Nanobody variants against methylated-DNA--protein-cysteine methyltransferase

The target is methylated-DNA--protein-cysteine methyltransferase: MNNAYCYETQIGKIVIVENGTSITQLCFGEDIPKDVTILETDLLKEANKELEEYFRGKREKFDLSFDPQGTEFQKKVWKALQEIPYGKTYSYKNVAVNIGNEKACRAVGMANNKNPIPIFIPCHRVIGANGSLVGYAGGLDVKEKLLKIEKENSKG

The starting binder is a nanobody, numbered sequentially along its chain: QVQLVESGGALVQPGGSLRLSCAASGFTVRSYAMRWYRQAPGKEREWVAGIGGGIDETSYEDSVKGRFTISRDDARNTVYLQMNSLKPEDTAVYYCAAARVDPEDPGKIIDYWGQGTQVTVSS

All structures and effects on binding are computed by a model rather than measured.

Trial 1 applies G50L/V101F to the starting binder, and the variant ranks worse. In the starting binder, G50 in CDR2 grazes target G100, while V101 in CDR3 rests against target Y90, N94, V97 and N98. The variant cannot be placed reliably, perhaps because one or both larger side chains crowd the interface.

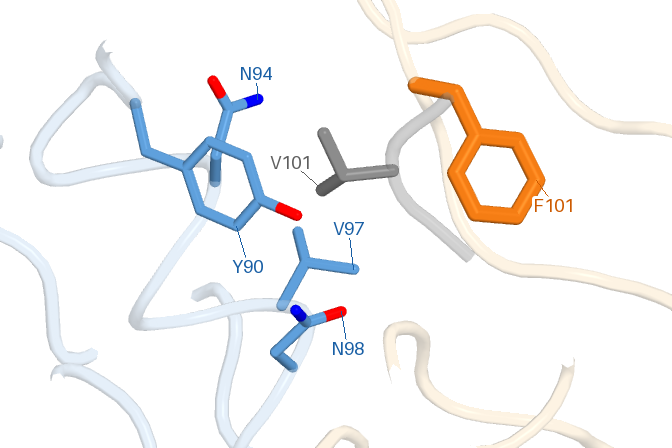
Binder edit V101F is shown with target Y90, N94, V97 and N98, the old side chain in gray, the new one in orange and target residues in blue. Each close-up shows one of several predicted models, with close polar atoms joined by dashes; only those that persist from model to model count as bonds in the text.

In trial 2, G53Y/G54R comes out far ahead in the prediction. Binder Y53 keeps the backbone hydrogen bond to target N98 and adds packing against N98 and E83. Binder R54 forms a salt bridge with target E83, where glycine had no stable contact. Aromatic surface and a complementary charge in CDR2 may both contribute, and the variant becomes the current lead.

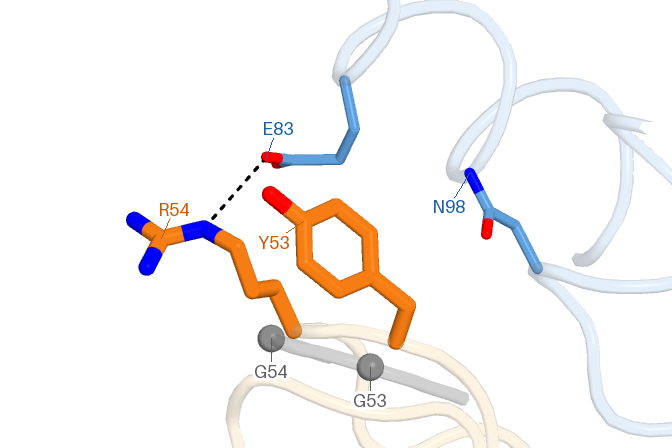
Binder edits G53Y/G54R are shown with target E83 and N98.

Trial 3, S59E/E104D, ranks better. Binder S59 in CDR2 only brushes the target, whereas E59 lies against target F73, K76 and N101, forming a salt bridge with K76 and a hydrogen bond with N101. Binder D104 in CDR3 preserves the existing salt bridge to target K88, so the longer, charged side chain at 59 is the likelier source of the gain. Both edits are carried forward.

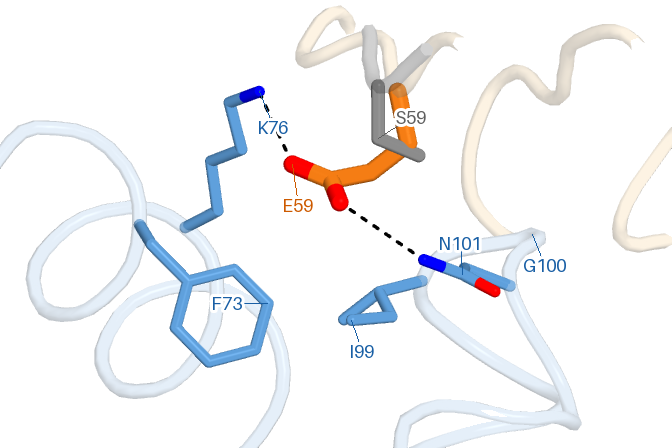
Binder edit S59E is shown with target F73, K76, I99, G100 and N101.

With E59S/P103L in trial 4, the nanobody is far less likely to bind, by the model. Binder S59 makes only a hydrogen bond to target K76, giving up the glutamate's charge pairing and packing. In CDR3, binder P103 touches target P85 and K88, but leucine retains only P85, and the bridge from binder D104 to target K88 also disappears.

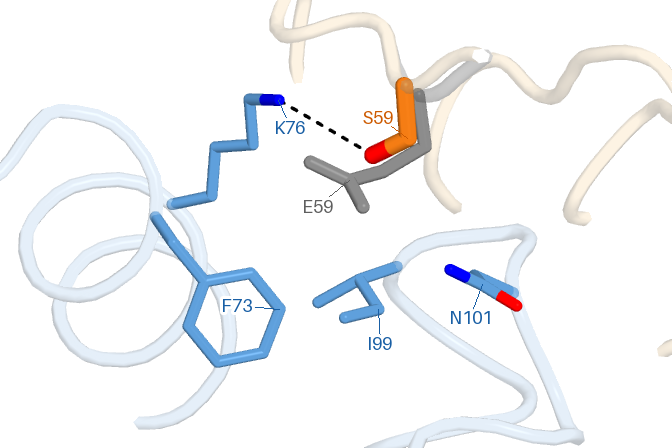
Binder edit E59S is shown with target F73, K76, I99 and N101.

Trial 5 tests E59S/P103E, which also ranks far worse. Binder S59 again holds target K76 by just a hydrogen bond, and binder E103 meets target P85 without pairing with nearby K88. Binder D104 loses its bridge to that lysine, and binder V101 parts from target V97.

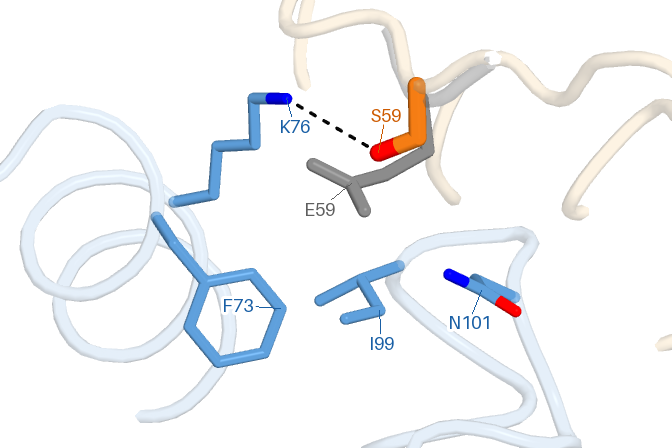
Target F73, K76, I99 and N101 are drawn around binder edit E59S.

In trial 6, A33L/I51F falls far behind in the prediction. In the current lead, A33 in CDR1 sits against target N98, and I51 in CDR2 skims target I99 and G100. No dependable binding mode emerges for the variant, suggesting limited room at one or both positions.

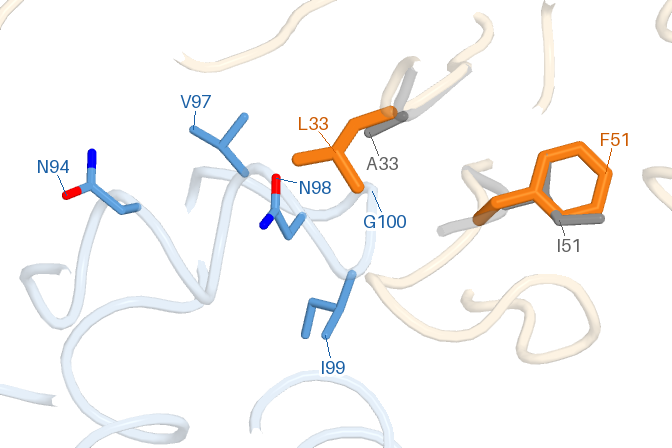
Binder edits A33L/I51F are overlaid on the earlier design's pose, with target N94, V97, N98, I99 and G100.

The P103L/D104Q variant of trial 7 ranks worse. Binder L103 keeps target P85 but not K88, neutral Q104 replaces the salt bridge to that lysine with a faint contact, and binder V101 loses target V97. The setback is smaller than in trial 4, which shares P103L, suggesting that E59S costs more than D104Q.

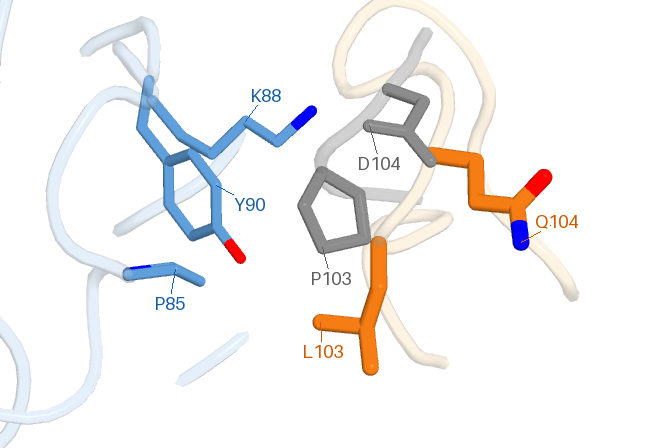
Binder edits P103L/D104Q are shown with target P85, K88 and Y90.

Trial 8 introduces A33T/G52S, and the model finds binding far less likely. Binder A33 and G52 face the target stretch from N98 to G100, the glycine only lightly. The variant's placement is uncertain, so contacts cannot explain the result, though branching or added hydroxyl groups may fit poorly here.

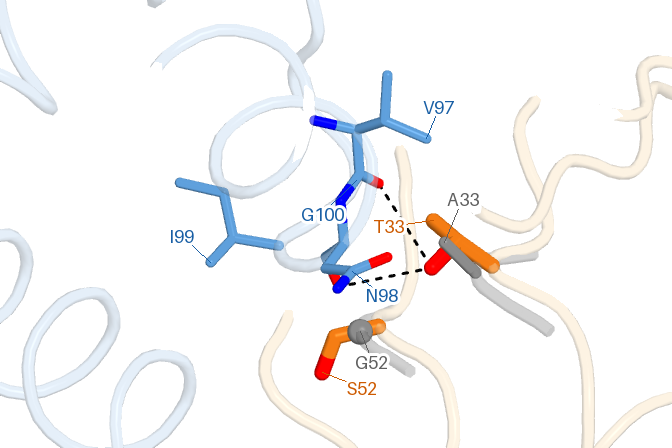
Binder edits A33T/G52S are shown with target V97, N98, I99 and G100.

Y53A/P103D, in trial 9, ranks far worse. The edits remove the binder's aromatic ring from target E83 and N98 and its proline from target P85 and K88. No trustworthy complex is predicted, possibly because CDR2 and CDR3 lose support together.

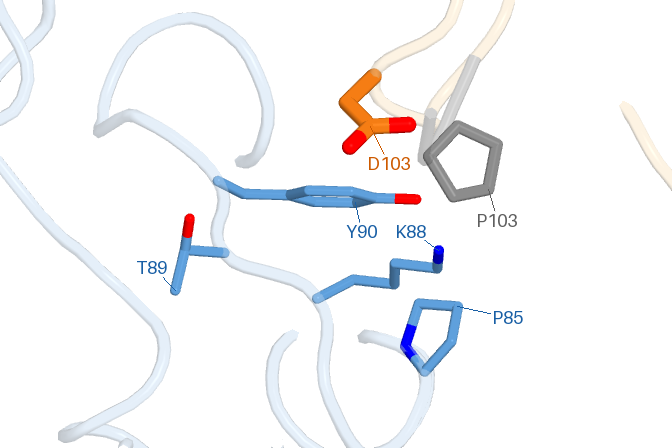
Binder edit P103D is overlaid on the earlier design's pose, with target P85, K88, T89 and Y90.

In trial 10, A33S/E57I comes out behind in the prediction. Binder S33 stays against target N98 and adds hydrogen bonds to the backbone of V97 and G100. In CDR2, binder I57 contacts target K76 and I99 but lacks the glutamate's salt bridge to K79. Binder R54, E59 and P103 also lose packing against target E83, K76 and P85, respectively, and these losses appear to outweigh the new bonds.

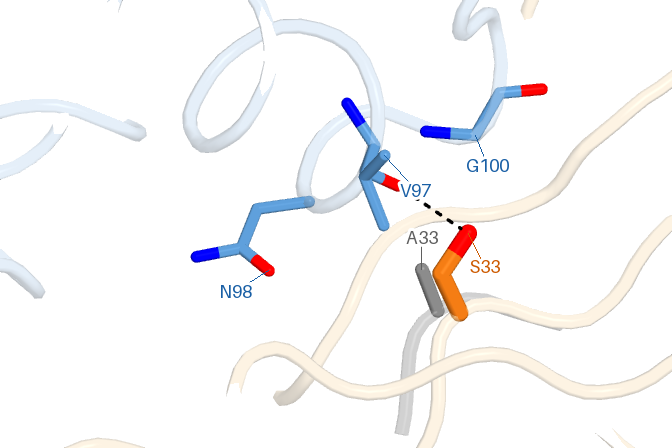
Binder edit A33S is shown with target V97, N98 and G100.

Trial 11, R35H/P103R, ranks far worse. Binder R35 in CDR1 lies against target G100 and forms a salt bridge with E102, which a shorter, mostly neutral histidine is unlikely to reproduce. Binder R103 could also repel target K88. Both explanations are tentative, as the model cannot position the variant with confidence.

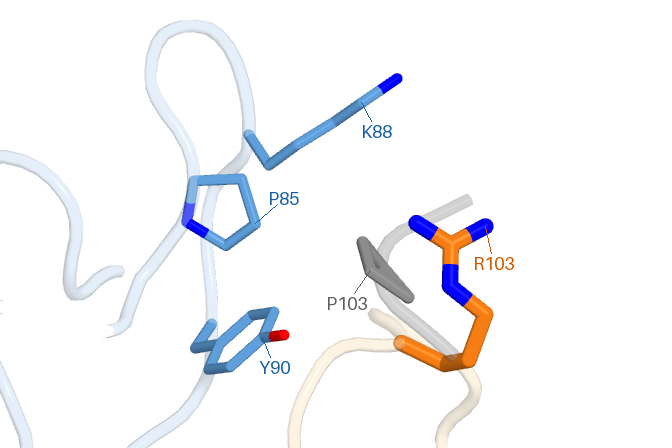
Binder edit P103R is overlaid on the earlier design's pose, with target P85, K88 and Y90.

R35N/A99E leaves the trial 12 variant far less likely to bind, by the model. Binder N35 lacks the charge that pairs with target E102, and binder E99 puts an acid in CDR3 where alanine grazes target V97. The added negative character may suit this patch poorly, but no reliable structure is available to check.

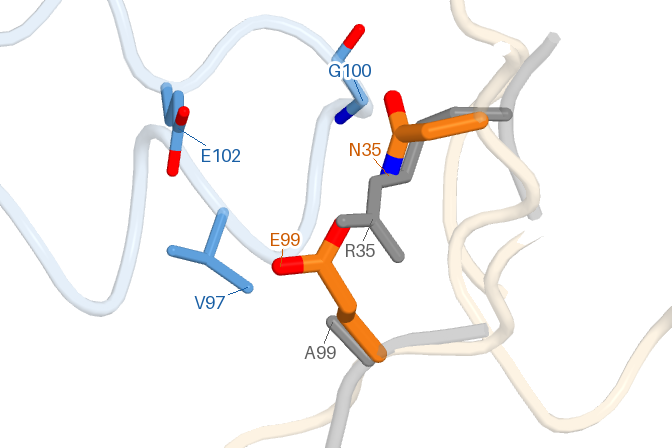
Binder edits R35N/A99E are shown with target V97, G100 and E102.

In trial 13, G52A/P106N ranks better. Binder A52 turns a glancing contact into packing against hydrophobic target I99. Binder N106 gives up the proline's contact with target Y90 and its backbone hydrogen bond to N94, but the backbone of binder G107 now bonds to N94 instead. Binder I55 and I109 gain packing against target E83 and K93, respectively. The added methyl group and a resettled CDR3 may both help, and this variant becomes the current lead.

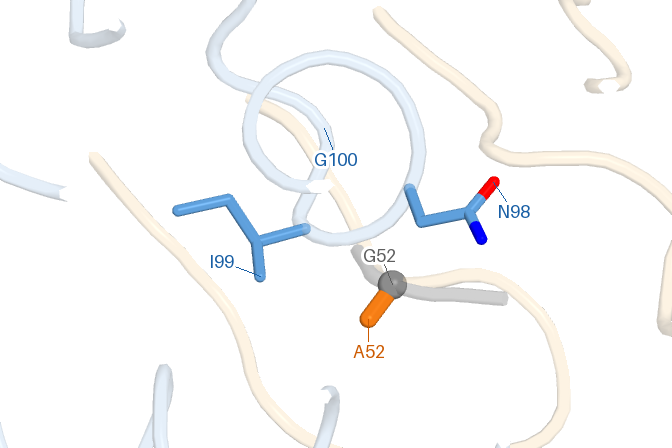
Binder edit G52A is shown with target N98, I99 and G100.

Trial 14 tests I55Q/E57S, which ranks about level with the current lead and is not kept. Binder I55 in CDR2 lies across target K79, A80 and E83, whereas glutamine keeps the K79 contact and hydrogen-bonds to E83. Binder S57 still touches target K76 but loses the salt bridge to K79. The new hydrogen bond may offset that loss, or the bridge may contribute little.

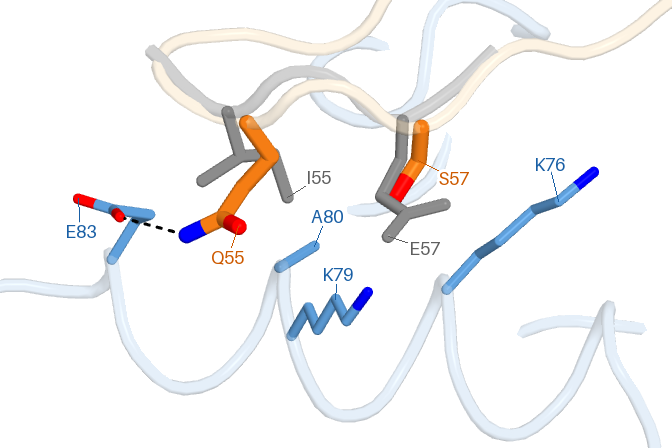
Binder edits I55Q/E57S are shown with target K76, K79, A80 and E83.

With Y53A/E57F, trial 15 comes out behind in the prediction. Binder A53 retains the backbone hydrogen bond to target N98 but none of the tyrosine's packing, and binder I55 loses target E83. Binder F57 contacts target K76 but no longer K79. CDR2 thus seems to hold this helical surface less closely.

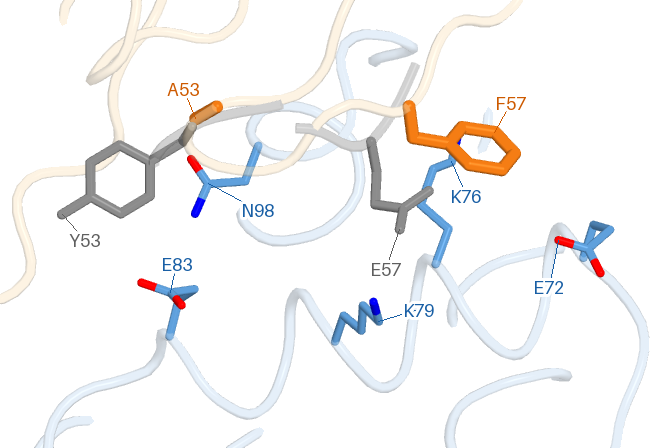
Binder edits Y53A/E57F are shown with target E72, K76, K79, E83 and N98.

In trial 16, E57F/G107D ranks far worse. Binder F57 again keeps only target K76, and binder D107 has no stable contact. Binder N106 takes over the bond to target N94 and adds one to the T89 backbone, yet binder V101 loses target V97 and binder P103 loses target P85 and K88. These shifts suggest that the glycine permits a favorable CDR3 shape.

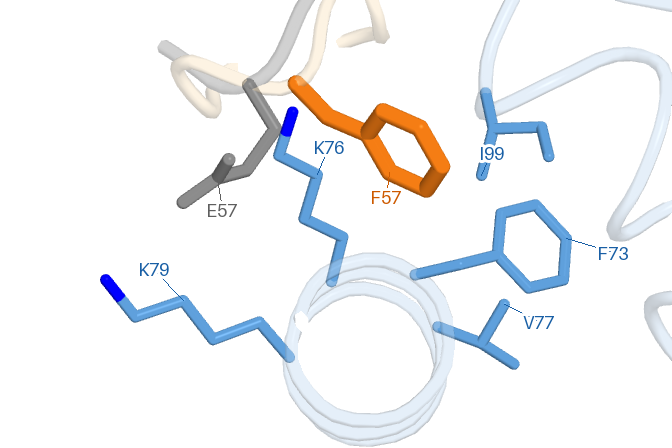
Binder edit E57F is shown with target F73, K76, V77, K79 and I99.

Trial 17, P103L/G107V, lands far behind in the prediction. In the current lead, P103 nestles against target P85, K88 and Y90, while the G107 backbone bonds to target N94. The variant has no well-defined placement, and replacing both a rigid proline and a flexible glycine plausibly distorts CDR3.

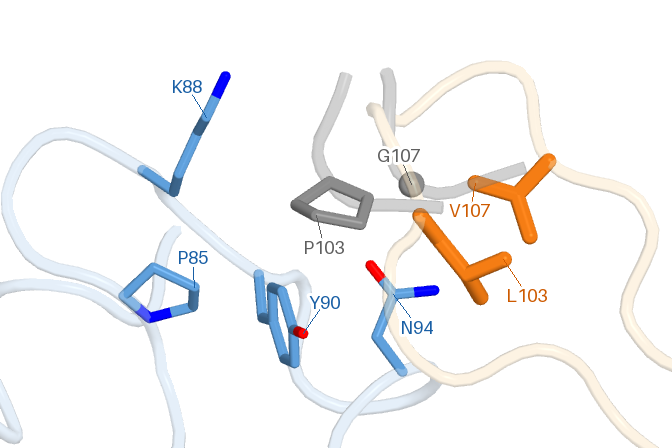
Binder edits P103L/G107V are shown with target P85, K88, Y90 and N94.

The best design overall comes from trial 13, carries G52A/G53Y/G54R/S59E/E104D/P106N and ranks far better than the start, with a confidently predicted interface: QVQLVESGGALVQPGGSLRLSCAASGFTVRSYAMRWYRQAPGKEREWVAGIAYRIDETEYEDSVKGRFTISRDDARNTVYLQMNSLKPEDTAVYYCAAARVDPDDNGKIIDYWGQGTQVTVSS

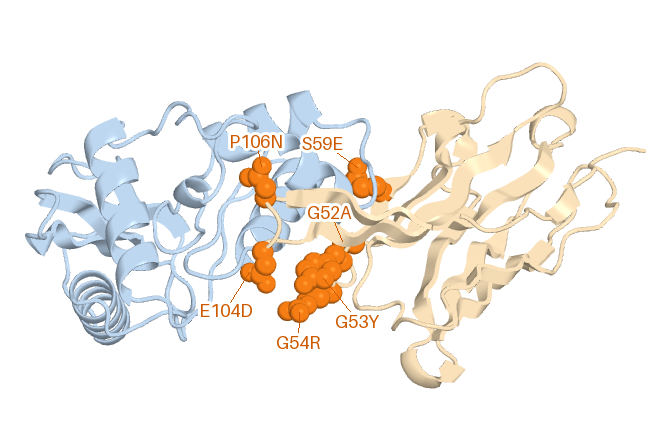
The whole final complex is shown with the target in pale blue, the binder in pale orange and side chains that differ from the start as orange spheres.

Against this target, the predictions favor complementary charges around a closely packed center. Binder E59 and D104 pair with target K76 and K88, while binder R35 pairs with target E102 and binder R54 lies against target E83. The bridge from binder E57 to target K79 appears more dispensable, since serine is tolerated alongside I55Q. Packing comes from a small binder A52 on target I99, an aromatic Y53 on target E83 and N98, and compact V101 and P103 around target Y90. Binder framework residues Y37 and W47, never edited, supply hydrogen bonds to target E102 and G100.

Because the edits come in pairs, individual contributions remain inferred. The predictions disfavor variants that remove the charge at binder positions 35, 59 or 104, strip the ring from 53, put a hydrophobic residue at 57, add bulk at 33, 50, 51 or 101, or replace P103 or G107 in CDR3.